Nanobody substitutions against an AcrR family regulator

The target is an AcrR family transcriptional regulator from Micrococcaceae, possibly a single domain of it. The site is mostly helical, with a hydrophobic patch beside a run of acidic and polar residues.

Target sequence: MNKPPSEAVRTAAEGQDFETTDLASRRKSSRGRLDLGLILRTGAELIEDESIHQLSMRNLAARLGVQAMSLYRYVPSRDVLIDGIVELVLEDLESNPEVHKEATEGWESFVRRLSHGFRKVAQEHPQVFPVIATRPPEAPWIRPPMRSLTWINRFLQALRESGFSEEATVRAYRAYSSFLLGHLLLELAGADVDISDVGPESGSCGAHDDARGSDLSEYPFIEELEPKLRENHAGEEFERALDRTISYIAQLKDA

Starting nanobody: QVQLQESGGGLVQSGGSLRLSCAASRNDTFFSNMGWYRQAPGNQRELVASISFFGIADYVDSVKGRFTISRDIAENTVYLQMNSLNPEDTAVYYCKGIEFSFRSNVNYWGKGTQVTVSS

Every structure here is a model, and every verdict on binding comes from a computed assessment of the interface rather than a measurement. Residues are numbered sequentially, without an antibody scheme. Each mutant is made from, and compared with, the best design so far, called the parent sequence.

The first mutant combines F30V in CDR1 with F102L and N105S in CDR3, and is a poorer predicted binder. In the parent sequence, F30 rests on target L36, G37 and L88, F102 covers target L36, V80 and G84, and N105 hydrogen bonds to target E91. Smaller side chains may cover less of this surface, but the mutant cannot be placed reliably and the three effects cannot be separated. None is kept.

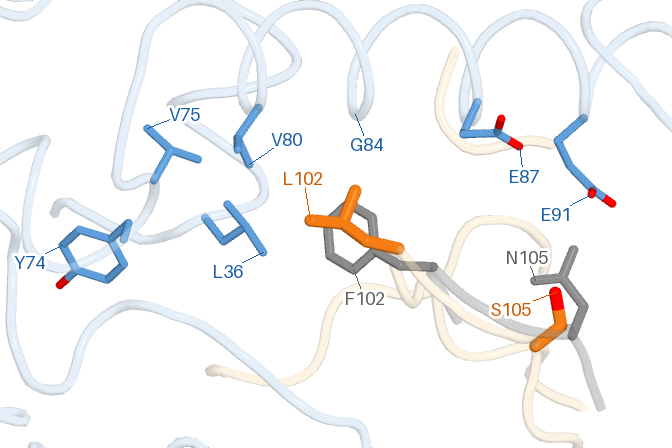
F102L and N105S near target L36, V80, G84 and E91, with old side chains gray, new ones orange and target residues blue. Dashes in these pictures mark polar contacts in a single prediction; the description keeps to bonds found in a majority of the models.

G55D, in CDR2, is expected to enhance affinity. Neither glycine nor aspartate holds a steady contact with the target. Nearby, binder F53 gains packing against target L88, while binder I56 loses target H125. The aspartate may act through the shape of the loop, though the contacts do not establish this. G55D joins the parent sequence.

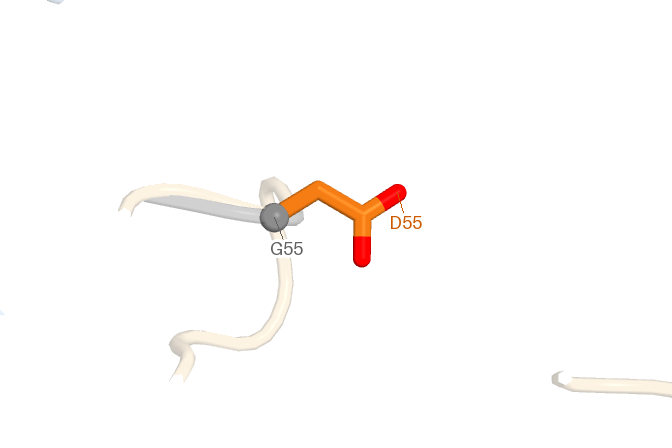
G55D, with no target residue close enough to draw.

D28S in CDR1, with F54D and Y59L in CDR2, gives a large predicted loss. In the parent sequence, D28 has no steady partner and Y59 only grazes target P97, whereas F54 sits among target A44, L88, V89 and H125. Putting a carboxylate into those largely nonpolar surroundings is the likeliest cause, although it is not tested alone and the mutant has no dependable pose.

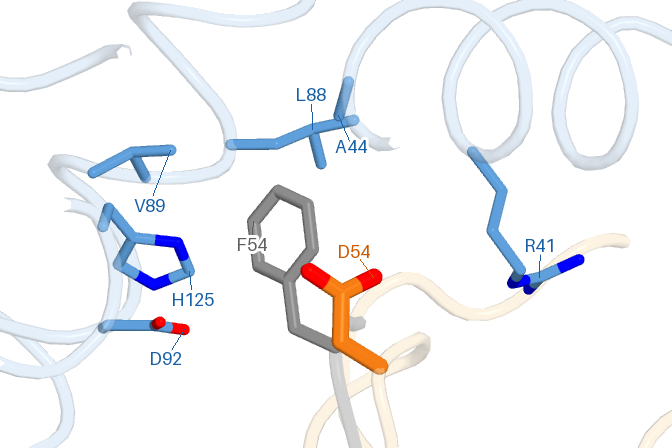
F54D laid onto the earlier design's pose, among target A44, L88, V89, D92 and H125.

S52W, in CDR2, is expected to reduce affinity. The serine hydrogen bonds to target D92. Tryptophan gives up that bond and lies across target E91, D92 and S95. Binder D61 also loses its close approach to the like-charged target E98, which is evidently not enough to compensate. A small hydroxyl seems to suit this acidic stretch better than a bulky ring, and S52 stays.

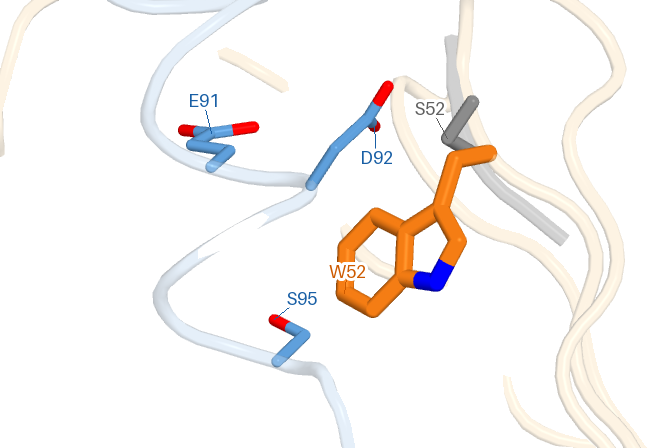
S52W beside target E91, D92 and S95.

The CDR2 mutant F53Q is a far poorer predicted binder. The phenylalanine lies against target G37, L40, R41 and L88, and with glutamine there is no trustworthy model of the complex. Since this is the only substitution, the result belongs to position 53. A flexible polar amide probably cannot replace a flat ring over leucines and the helix surface that a glycine leaves exposed.

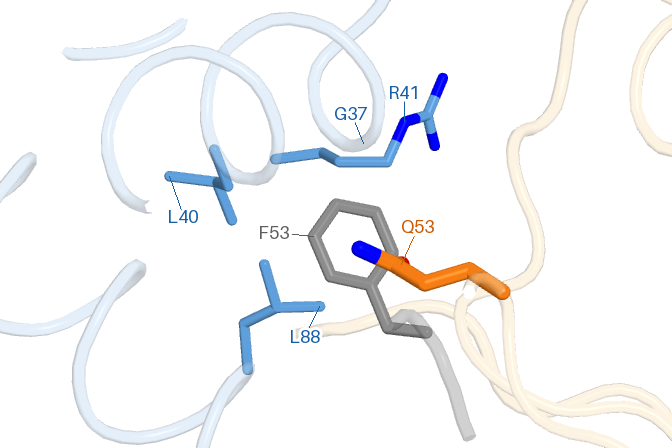
F53Q with target G37, L40, R41 and L88.

I56K, also in CDR2, brings a predicted gain. Both side chains pack against target E124, and lysine's positive charge may suit that acidic neighbor, although no salt bridge appears and the like-charged target K120 is close. The pose shifts, so that binder F30 picks up target L40 and binder F100 lets go of target L36. The benefit could come from charge or from repositioning. K56 is carried forward with D55.

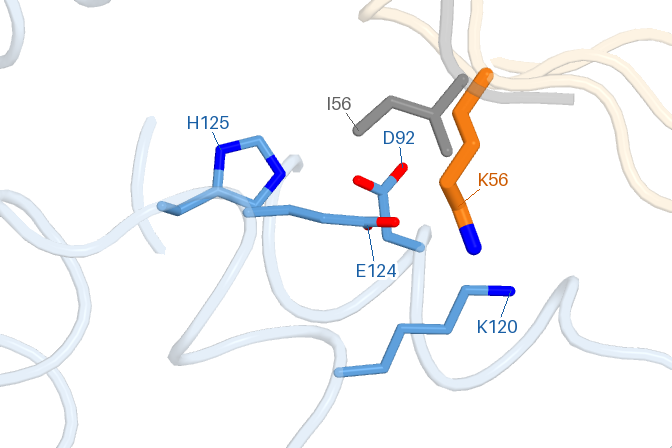
I56K near target D92, K120, E124 and H125.

Combining S52H and F54Y in CDR2 with I98Y in CDR3 is expected to reduce affinity sharply. No reliable pose emerges, so only the old contacts offer clues. Histidine replaces the serine bonded to target D92, and tyrosine adds a hydroxyl where F54 meets target A44, L88, V89 and H125. I98 has no steady contact to lose. Crowding at either CDR2 position is plausible, and the parent sequence stands.

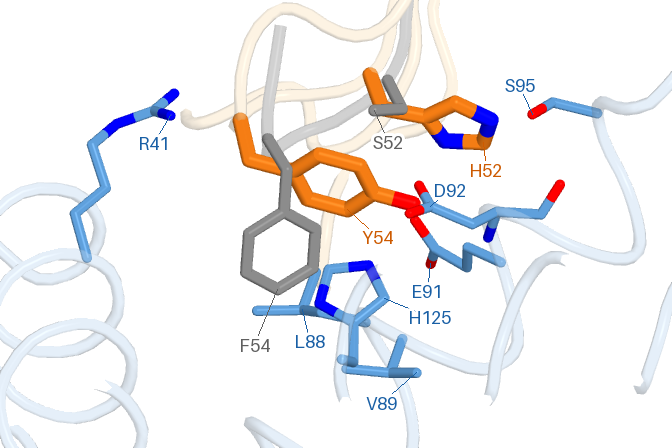
F54Y and S52H laid onto the earlier design's pose, near target L88, V89, D92 and H125.

F30P, in CDR1, produces a large predicted loss. In the current parent sequence, F30 covers target L36, G37 and L40. Proline lacks the ring's reach and restricts the backbone, so it may both uncover the patch and distort the loop. The mutant's placement is too uncertain to tell these apart.

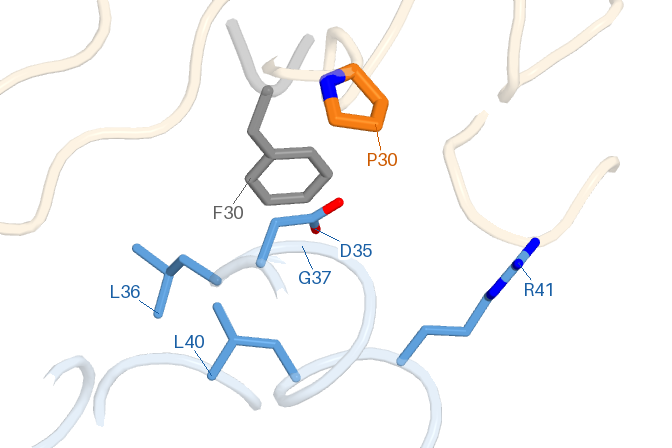
F30P near target D35, L36, G37, L40 and R41.

N105S, now alone in CDR3, leaves predicted affinity about the same. The asparagine's hydrogen bond to target E91 gives way to a glancing touch from serine. Meanwhile binder N33 gains a hydrogen bond to target S95, and binder F100 regains target L36. Either these offset the lost bond or it contributes little. This hints that the first mutant suffered from its other substitutions. The parent sequence keeps N105.

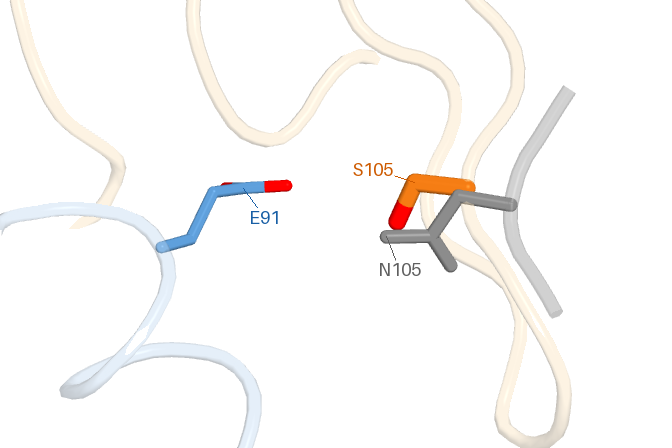
N105S beside target E91.

The CDR3 mutant with I98R, F102L and S104R is a better predicted binder. Where I98 has no steady contact, R98 forms a salt bridge with target E91. L102 keeps target L36 and V80 and trades G84 for V75, while position 104 has no steady partner before or after. As the pose shifts, binder N33 hydrogen bonds to target S95, binder S50 packs against that same serine, and binder L47 reaches target H100. Binder I73 leaves target R41, and binder N105 loses its bond to target E91. The salt bridge is an appealing explanation, but no substitution is isolated here. All three enter the parent sequence.

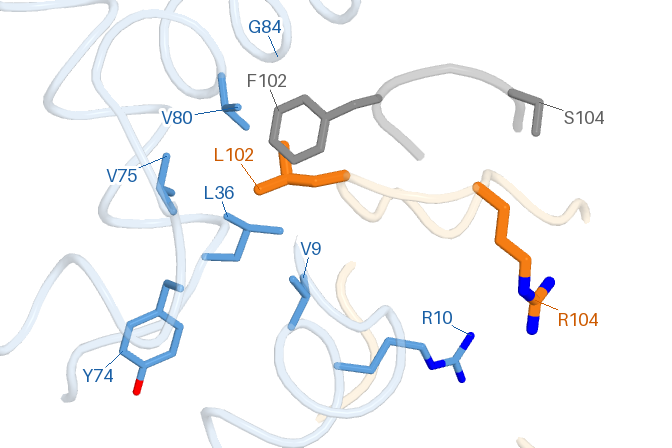
F102L and S104R, with target residues including R10, L36, V75, V80 and G84.

S52T and A57T in CDR2, together with R103D in CDR3, are expected to reduce affinity greatly. T52 touches target D92 without serine's hydrogen bond. Position 57 still only brushes target K120, and position 103 makes no steady contact either way. In the shifted pose, binder S32 and R98 gain packing on target E91, but binder F30 loses target L36, binder L47 loses target H100, and binder N33 meets target S95 without a hydrogen bond. The lost bonds may matter, as may added negative charge against an acidic site.

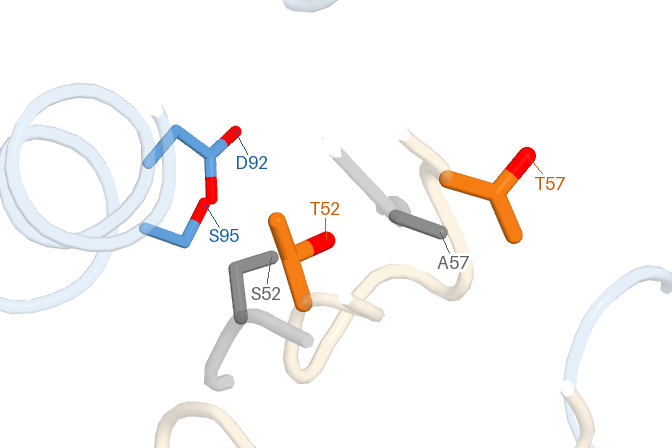
S52T and A57T with target D92 and S95.

F30P in CDR1, combined with S52T and A57T in CDR2, makes a far poorer predicted binder. The complex cannot be modelled with confidence. The mutant removes the ring that covers target L36, G37 and L40 and alters the serine bonded to target D92, so both nonpolar and polar contacts may suffer. A57 has only a marginal contact with target K120 to lose.

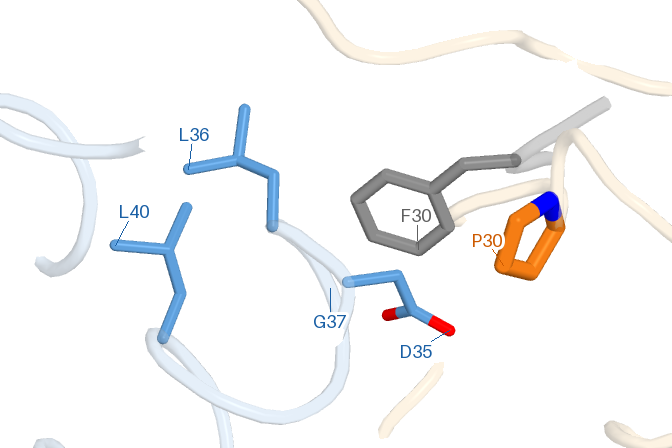
F30P with target D35, L36, G37 and L40.

F30P alone, on the parent sequence that now carries R98, again gives a large predicted loss. This time there is a pose to read, shifted from before, in which proline makes no steady contact in place of those with target L36, G37 and L40. Binder N33 gains a hydrogen bond to the backbone of target E91, and binder R98 packs against that glutamate. These additions apparently cannot replace the ring's hydrophobic packing.

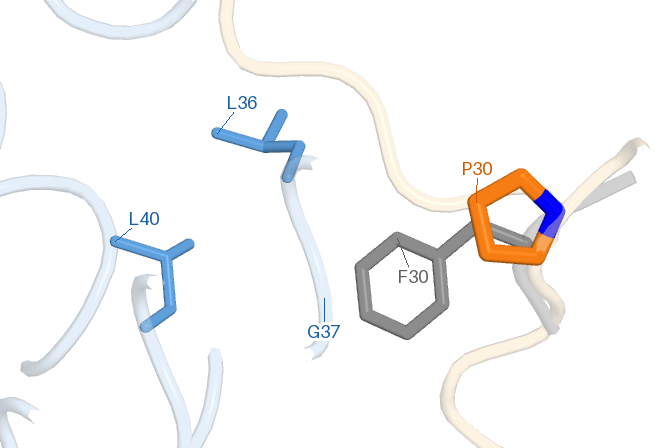
F30P and target L36, G37 and L40.

The mutant carrying F30P and F31I in CDR1 and S52T in CDR2 is expected to reduce affinity substantially. Its binding pose is unresolved. F31 has no steady target contact in the parent sequence, so the more likely costs are the F30 packing on target L36, G37 and L40 and the S52 bond to target D92. The effect of F31I itself remains unknown.

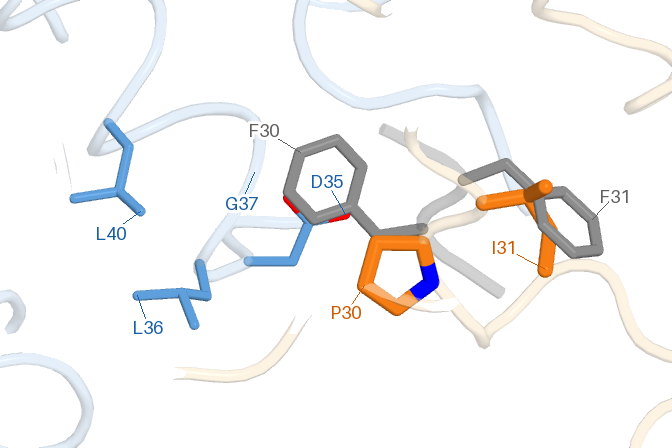
F30P and F31I near target D35, L36, G37 and L40.

M34A, in CDR1, is a poorer predicted binder. Neither residue steadily contacts the target, yet the pose shifts. Binder N33 moves its hydrogen bond from target S95 to E91, and binder D61 loses a backbone hydrogen bond to target E98. This methionine usually points into a nanobody's core, so shortening it may loosen the support for CDR1. M34 stays.

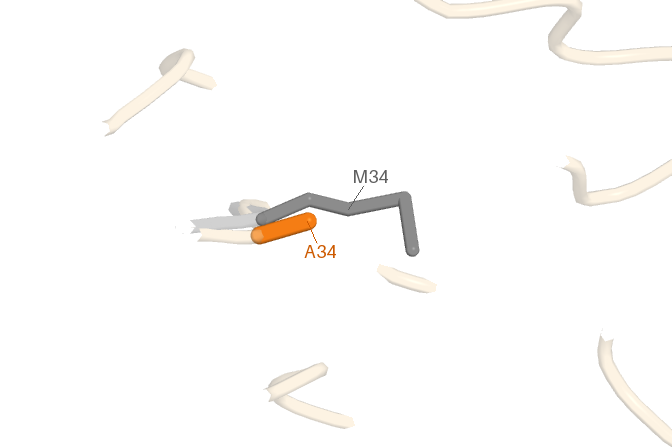
M34A, with no target residue near enough to show.

The best design carries G55D, I56K, I98R, F102L and S104R. It is a far better predicted binder than the starting nanobody, and its interface is modelled with confidence.

Final sequence: QVQLQESGGGLVQSGGSLRLSCAASRNDTFFSNMGWYRQAPGNQRELVASISFFDKADYVDSVKGRFTISRDIAENTVYLQMNSLNPEDTAVYYCKGREFSLRRNVNYWGKGTQVTVSS

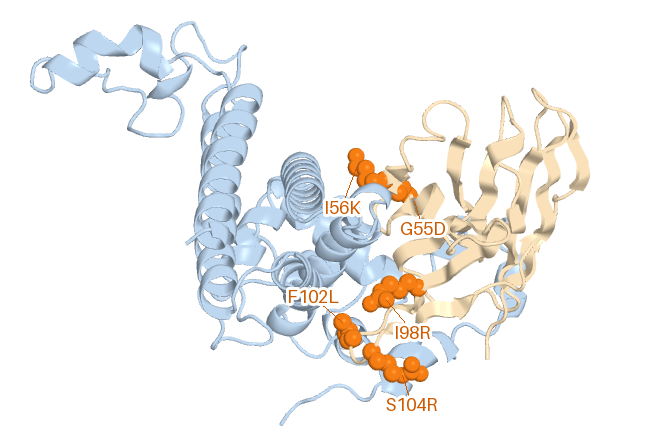
The whole final complex, with the target pale blue, the binder pale orange and side chains that differ from the start as orange spheres.

The predictions favor a binder that covers the target's hydrophobic patch with large nonpolar side chains: F30 on target L36, G37 and L40, F53 on target G37, L40, R41 and L88, and F54 among target A44, L88, V89 and H125. Single substitutions support F30 and F53, while the case for F54 rests on combined mutants. Binder F100, never varied, extends this cover, and leucine is accommodated at binder position 102.

Along the polar stretch, the predictions favor a small hydrogen bond donor, S52, facing target D92. Binder S32, N33 and S50 add bonds to target E91 and S95, and binder D58 pairs with target K120, though these positions are untested. Positive side chains appear to suit the target's glutamates, with K56 beside E124 and, as part of a combined change, R98 at E91. The changes to avoid are proline at binder position 30, glutamine at 53, a cut to alanine at 34 and, probably, more polar residues at 54 or anything bulkier than serine at 52.